The target is 8-oxo-dGTP diphosphatase from Alphaproteobacteria, an enzyme that breaks down oxidized nucleotides.

Target sequence: MTDRRIVYVSAGVLMQPDRTLLVARRPAGKAMAGLWELPGGKIEVGETPEEALVRELREEIAVTVHPAKASPLTFASHAYDNFHLVMPVFLVRDWDGEPTPREGQELKFVAPGDLHDLDAPEADLPLFDFIRDFDKAGGFA

The binder is a 114-residue nanobody, numbered sequentially along its chain, as is the target.

Starting sequence: DVQLQESGGGLVQAGGSLRLSCAASGSRIKSYTVGWWRQAPGKEREFVARIAGRGRTKLADSVKGRFTISIDSAENTLALQMNRLKPEDTAVYYCFAGDVFEYWGQGTQVTVSS

Folding the sequences together gives this model.
Amino acid sequence: MTDRRIVYVSAGVLMQPDRTLLVARRPAGKAMAGLWELPGGKIEVGETPEEALVRELREEIAVTVHPAKASPLTFASHAYDNFHLVMPVFLVRDWDGEPTPREGQELKFVAPGDLHDLDAPEADLPLFDFIRDFDKAGGFA
Amino acid sequence: DVQLQESGGGLVQAGGSLRLSCAASGSRIKSYTVGWWRQAPGKEREFVARIAGRGRTKLADSVKGRFTISIDSAENTLALQMNRLKPEDTAVYYCFAGDVFEYWGQGTQVTVSS
Repeated sequence: MTDRRIVYVSAGVLMQPDRTLLVARRPAGKAMAGLWELPGGKIEVGETPEEALVRELREEIAVTVHPAKASPLTFASHAYDNFHLVMPVFLVRDWDGEPTPREGQELKFVAPGDLHDLDAPEADLPLFDFIRDFDKAGGFA
Repeated sequence: DVQLQESGGGLVQAGGSLRLSCAASGSRIKSYTVGWWRQAPGKEREFVARIAGRGRTKLADSVKGRFTISIDSAENTLALQMNRLKPEDTAVYYCFAGDVFEYWGQGTQVTVSS
């Protein structure tokens, strides 16, 4: 039998009323510098996906989110040869604090239709496609 | 999990060319963001080139028009073709692959003499 490790990452679509969402560009000097992603991070042992997202948002961008305000939106599933990535994604429309880069990243709000212009990791591309298509279908209204 | 081994470094005269290769084992590099970084003596490590999702490439401004990055899926290798080399390109060149985790090679020295 071949065992495949599953790696869990929680991510957030932080959306303003104008339906722009927050993206973060990895800081200079890191291996994957300049790539854009949704804010979030690995789910630690003992955390729920919502707890992991709330922790990562506070740590990365100084934003406080009540866990009840993180609504399940979708998940990404991506196979690598030696592990499988599962990424629960939450919609967040309400948060305390001004998004502030705390890890040297660049932050901006972009329209869903502009996501395809961003350089991103391979695993994130289907998620960006989903977000664009969901918005075109009126899903964020 | 993924092991990376660079080759193809060496000494070359300014204006010359080198081709770096990075062999991957343990996983197919096509599934990752892959690329090259370099570090000159006394300087911080700097980005050179990468291939990200859907084959999108990015090169540092200092190497655009001179360097080309490519993947050979059959050989599971990443290549960096370096043309019109300058003394400023002298550095240790590192192969990397990234996903949730980051993997690095040991580096290969490139020295460009006048």

The target's site includes loops at Gly29 to Met32, Tyr80 to Asn82 and Leu118 to Pro121, along with strand residues such as Leu35 and Phe83 and helical residues such as His116 and Glu122. All structures and verdicts on binding here come from computation, not experiment. Each design is compared with the template, the best design so far. The first template is the starting nanobody, which has no reliably modelled position on the target.

## Positions 28 and 31

Q: What do R28N and S31D do in CDR1?

A: The predicted effect is neutral, so the template stays. The backbone of binder Asn28 hydrogen-bonds to target Asp81, while binder Asp31 only grazes target Tyr80 and Glu122. These contacts bring no clear advantage.

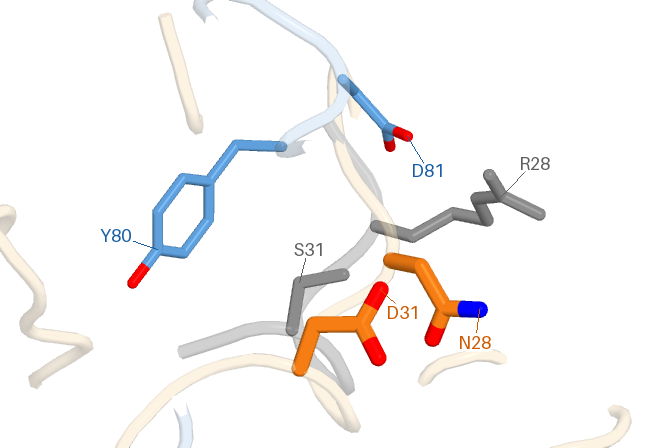
R28N and S31D near target Tyr80 and Asp81, with old side chains gray, new ones orange and target residues blue. Here and below, any dashes link polar atoms that lie close in one sampled model; the description keeps to bonds found in a majority of the models.

## Position 99

Q: How does D99S, in CDR3, fare?

A: It is expected to enhance affinity, and becomes the template. The nanobody now settles into a defined position, with its Ser99 against target Tyr80. A small, neutral side chain probably fits beside that ring more easily than aspartate.

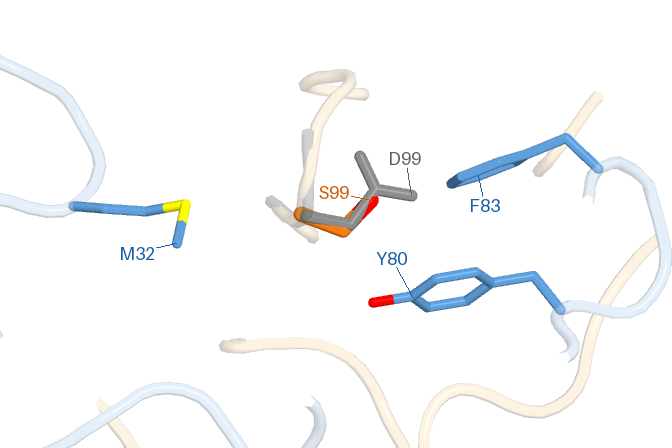
D99S beside target Met32, Tyr80 and Phe83.

## Position 53

Q: What happens when G53R adds a side chain in CDR2?

A: The edit is predicted to diminish binding sharply and is dropped. Binder Gly53 makes a backbone-to-backbone hydrogen bond with target Ala120, whereas the arginine design has no dependable placement. So close an approach probably leaves little room for a side chain.

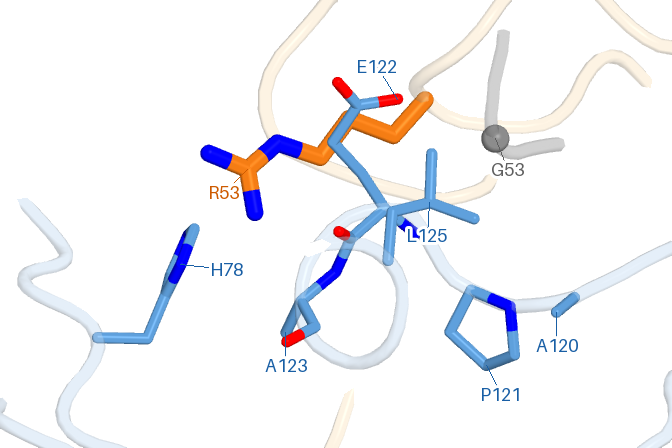
G53R overlaid on the template's pose, near target Ala120, Pro121 and Glu122.

## Positions 50 and 53

Q: And if G53R comes with R50I, also in CDR2?

A: The pair underperforms badly in silico, again without a reliable pose. Isoleucine cannot reproduce the salt bridge from binder Arg50, which lies against target Leu35, to target Asp119. But G53R alone does comparable damage, so the effect of R50I is unknown.

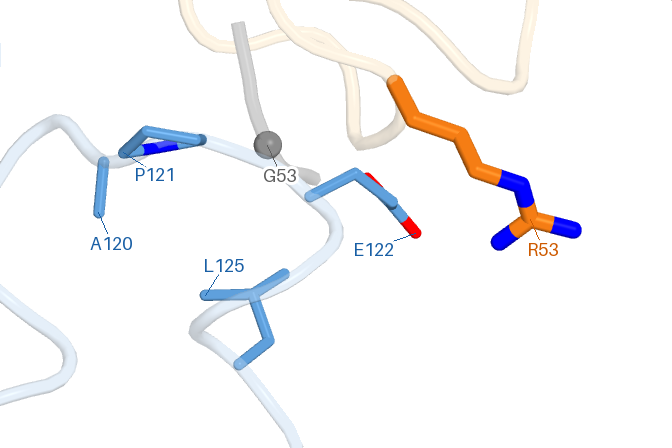
G53R overlaid on the template's pose, among target Ala120, Pro121, Glu122 and Leu125.

## Positions 53 and 54

Q: What about smaller polar residues, G53N with R54S?

A: Together they are expected to hurt, and the placement becomes uncertain. In the template, binder Arg54 hydrogen-bonds to target His116, rests on His116 and Leu125, pairs with Asp129 and bonds through its backbone to Glu122. Serine has much less reach, but replacing binder Gly53 could account for the result by itself.

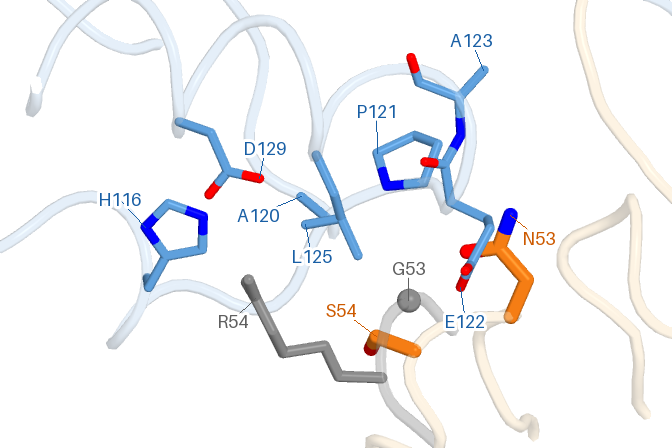
G53N and R54S overlaid on the template's pose, near target His116, Ala120, Glu122 and Asp129.

## Position 50

Q: What does R50N do alone?

A: Predicted binding is essentially unchanged, and the template stays. Binder Asn50 merely brushes target Leu35 and makes no salt bridge to Asp119, while binder Arg54 loses its hydrogen bond to target His116. These interactions appear dispensable here, perhaps because exposed polar groups are served nearly as well by water.

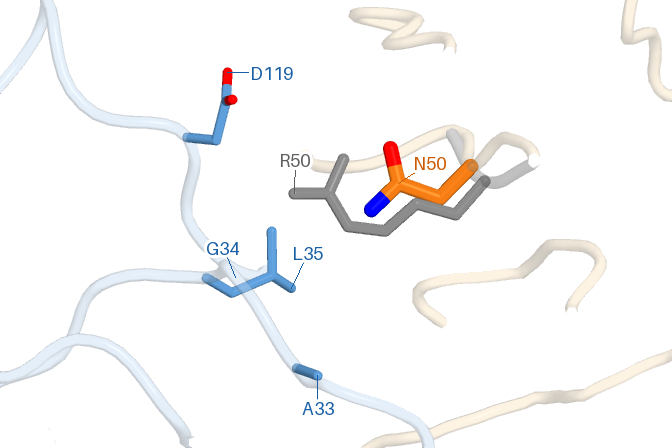
R50N near target Leu35 and Asp119.

## Position 99 again

Q: How does S99N compare with the template?

A: Its predicted effect is negative. Binder Ser99 sits against target Tyr80, but with asparagine no trustworthy pose emerges. Asparagine is neutral and shaped like the original aspartate, which suggests that size or shape matters here beyond charge.

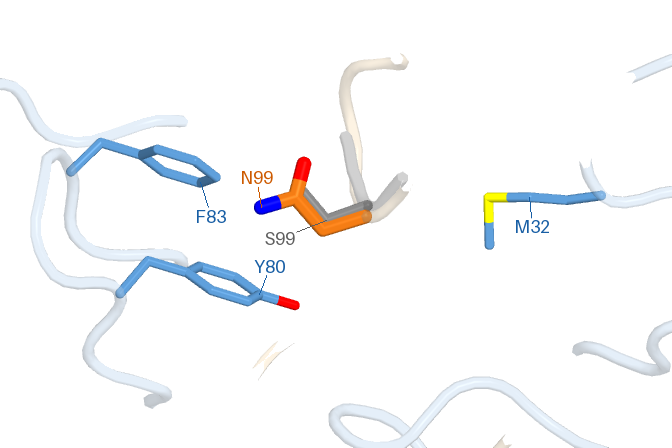
S99N beside target Met32, Tyr80 and Phe83.

## Positions 28 and 31 again

Q: What follows from R28S with S31T?

A: This design is expected to reduce affinity. Binder Ser28 keeps the backbone hydrogen bond to target Asp81 but lacks arginine's salt bridge to it. Binder Thr31 still touches target Tyr80, yet loses serine's hydrogen bond and packing with His78. Neither edit is isolated, so neither loss can be named as the cause.

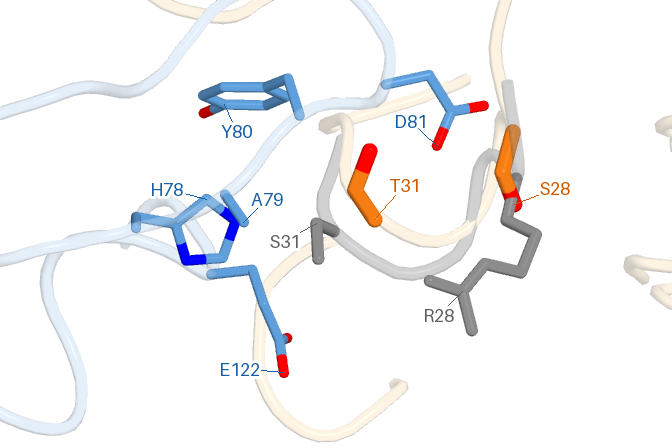
R28S and S31T near target His78, Tyr80 and Asp81.

## Position 56

Q: What is the effect of R56H in CDR2?

A: It underperforms in silico, with no dependable placement. Binder Arg56 hydrogen-bonds to the backbone of target His116 and forms a salt bridge with Asp119. Histidine, shorter and mostly uncharged, probably cannot serve both partners.

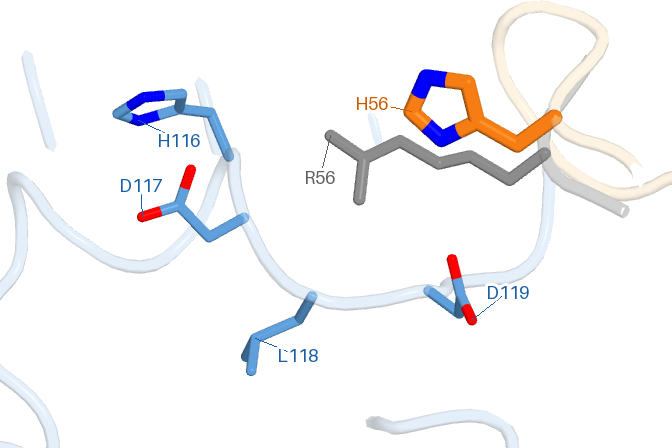
R56H beside the target stretch from His116 to Asp119.

## Position 98

Q: What does one methyl group, G98A, do in CDR3?

A: It is predicted to boost binding and joins the template. Binder Gly98 only skims target Met32, whereas alanine nestles against it, probably filling a small nonpolar gap. Binder Glu102 also gains a hydrogen bond to the backbone of target Ala31.

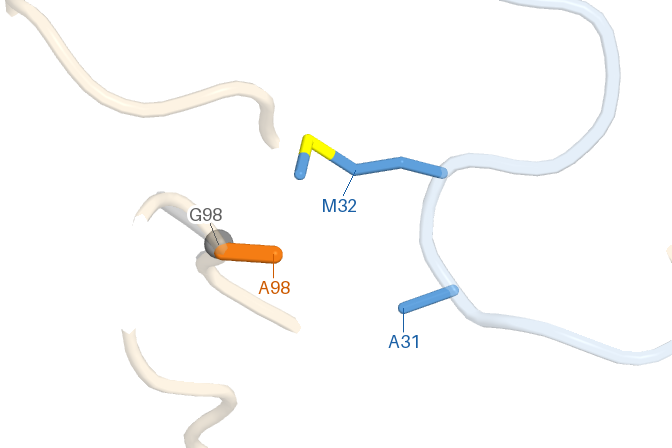
G98A next to target Ala31 and Met32.

## Positions 28 and 54

Q: How do R28K and R54H fare together?

A: The predicted effect is negative. Binder Lys28 retains the backbone bond to target Asp81, but not the packing or salt bridge, despite keeping the charge. Binder His54 retains the backbone bond to target Glu122 and the contact with Leu125, but lets go of His116. The share of each edit is unresolved.

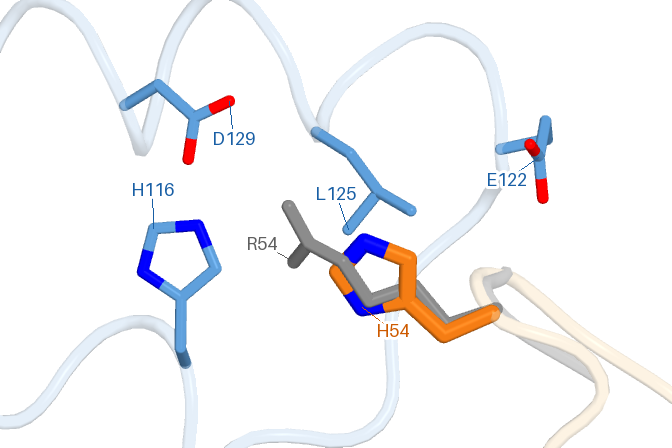
R54H near target His116, Glu122, Leu125 and Asp129.

## Positions 31 and 54

Q: What about S31K with R54G?

A: The pair outperforms the template in silico and replaces it. Binder Lys31 lies against target Tyr80, as serine does, and adds a hydrogen bond to the backbone of Ala79. Binder Gly54 gives up target His116 and Leu125, keeping only the backbone bond to Glu122. Either edit may supply the gain, but arginine at 54 is evidently not essential.

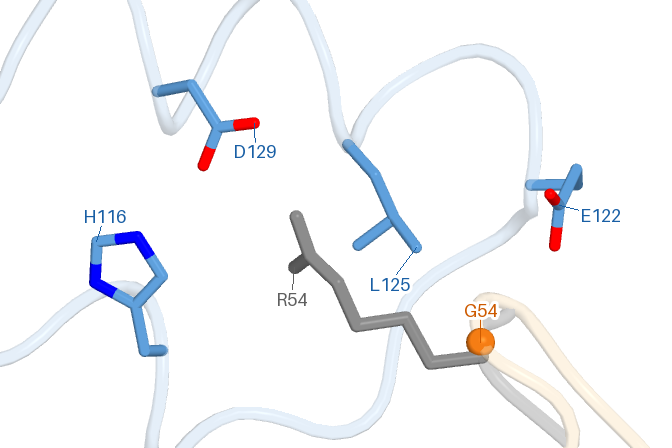
R54G near target His116, Glu122, Leu125 and Asp129.

## Positions 54 and 99

Q: What happens with G54D and S99N?

A: They are expected to hurt severely, and no reliable pose remains. The template's bond from Gly54 to target Glu122 and its contact from Ser99 to target Tyr80 are no longer assured. S99N is unfavorable alone, and aspartate near acidic target Glu122 may add repulsion.

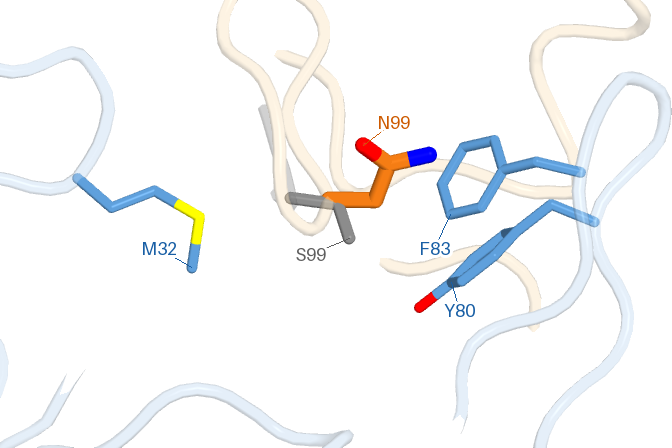
S99N among target Met32, Tyr80 and Phe83.

## Positions 28 and 103

Q: What do R28G in CDR1 and Y103F in CDR3 bring?

A: They are expected to help, and both enter the template. Binder Arg28's backbone bond, packing and salt bridge with target Asp81 disappear, and the backbone of binder Ser27 bonds to Asp81 instead. Binder Arg50 slips off target Leu35. Neither Gly28 nor either ring at 103 holds a lasting target contact. Glycine may let CDR1 settle differently, though the credit cannot be divided.

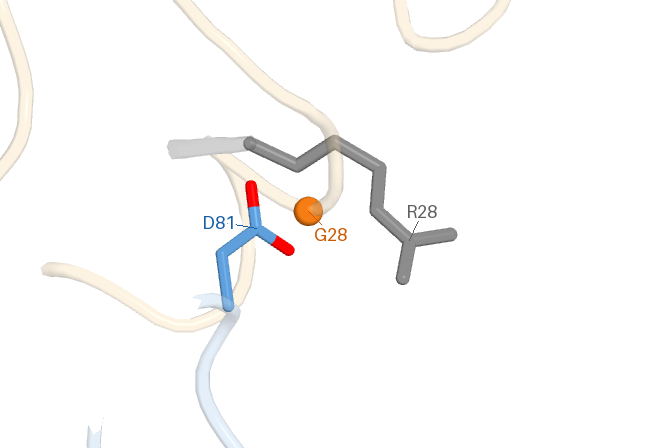
R28G beside target Asp81.

## Positions 32 and 53

Q: How does the design with Y32F in CDR1 and G53P in CDR2 fare?

A: It is predicted to diminish binding greatly. Binder Phe32 rests on target Tyr80 just as tyrosine does. Binder Pro53 touches target Glu122 but loses the backbone bond to Ala120, and proline has no amide hydrogen to donate.

Other contacts shift. Binder Gly26 and Gly28 bond to target Asn82 and Asp81 as binder Ser27 loses its backbone bond. Binder Thr33 leaves target Leu35, and binder Trp37 trades target Gly29 for Ala31's backbone. Given the other designs at 53, proline is the likelier cause, though it is not isolated.

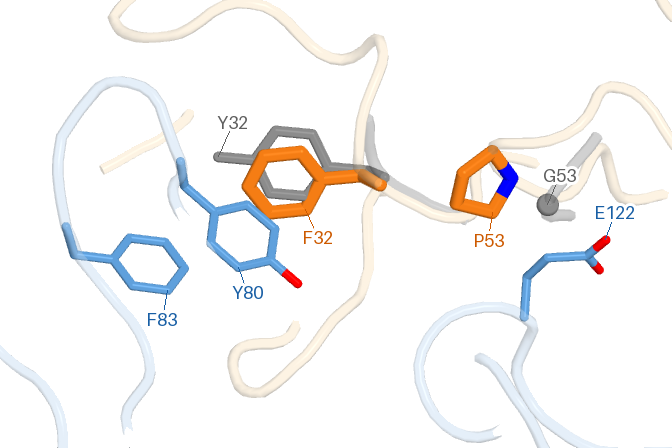
Y32F and G53P near target Tyr80, Phe83 and Glu122, with the old binder overlaid on the new pose.

## Position 102

Q: What does E102V do in CDR3?

A: It is expected to reduce affinity substantially. Both side chains lie against target Ala31. Elsewhere, the backbone bond to target Asp81 passes from binder Ser27, which now simply touches it, to Gly28, and binder Trp37 gains contact with target Lys30. These modest shifts do not explain so large a drop.

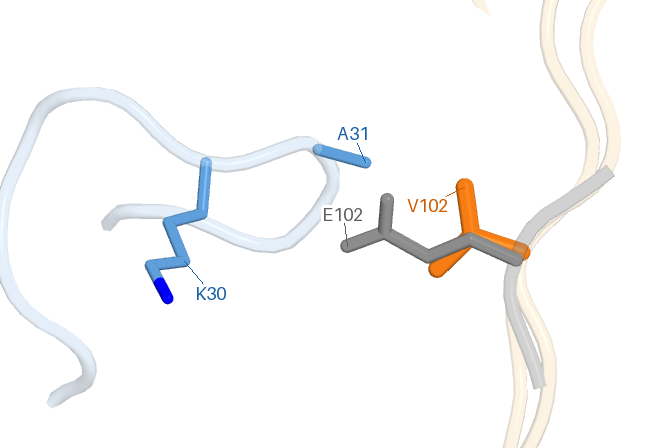
E102V beside target Lys30 and Ala31.

## Positions 27 and 96

Q: What comes of S27R in CDR1 with F96H in CDR3?

A: The predicted effect is strongly negative. Binder Arg27 keeps the backbone bond to target Asp81 but loses serine's side-chain hydrogen bond, and no salt bridge replaces it. Binder Phe96 covers target Ala31, whereas the more polar histidine makes no lasting contact. Either loss could contribute.

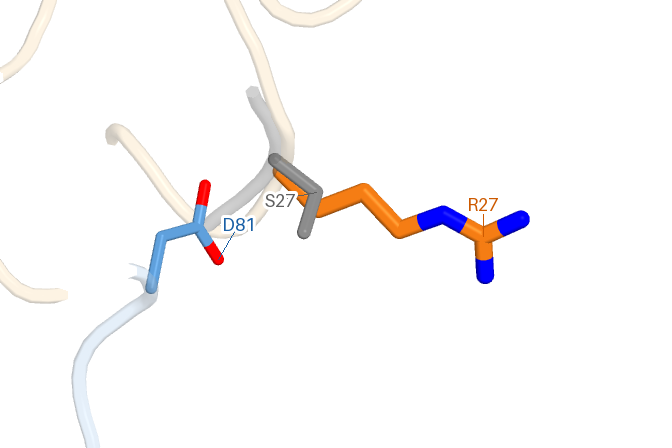
S27R beside target Asp81.

## What this target wants

The best design combines D99S, G98A, S31K, R54G, R28G and Y103F. It far outperforms the start in silico, and its interface is modelled with confidence.

Final sequence: DVQLQESGGGLVQAGGSLRLSCAASGSGIKKYTVGWWRQAPGKEREFVARIAGGGRTKLADSVKGRFTISIDSAENTLALQMNRLKPEDTAVYYCFAASVFEFWGQGTQVTVSS

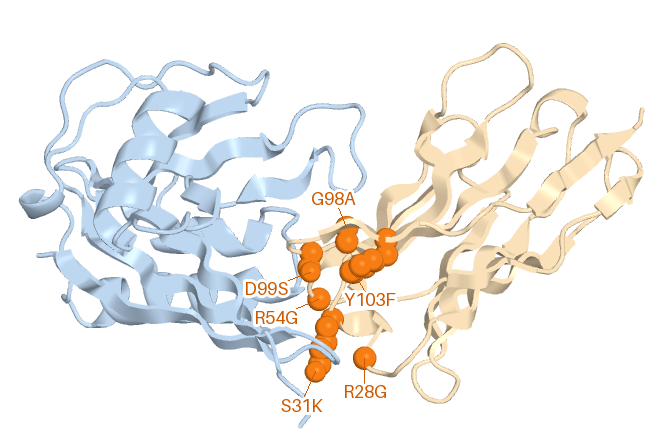
The final complex, with the target pale blue, the binder pale orange and side chains that differ from the start as orange spheres.

In CDR3, the predictions favor small residues: Ala98 against target Met32 and Ser99 against Tyr80, each supported by a single edit. They also favor keeping binder Glu102, which joins Phe96 and framework Trp104 around target Ala31. Binder Val100 and Phe101, never varied, supply nonpolar contacts with target Phe83 and its neighbors.

In CDR2, they favor Gly53 for a close backbone approach to target Ala120, and the long, positive Arg56 to reach Asp119 and the backbone of His116 to Leu118. Binder Gly54 suffices for the bond to target Glu122, and the salt bridge from binder Arg50 appears optional.

In CDR1, the favored arrangement has Ser27 bonding to target Asp81, a flexible Gly28, and Lys31 reaching the backbone of target Ala79 while it and binder Tyr32 rest on Tyr80. The evidence here comes from paired edits and is less certain.

The predictions argue against replacing binder Gly53, and against Asp or Asn at 99, His at 56 and Val at 102. Overall, they favor close fit and hydrogen bonds to the target's backbone over simply accumulating salt bridges.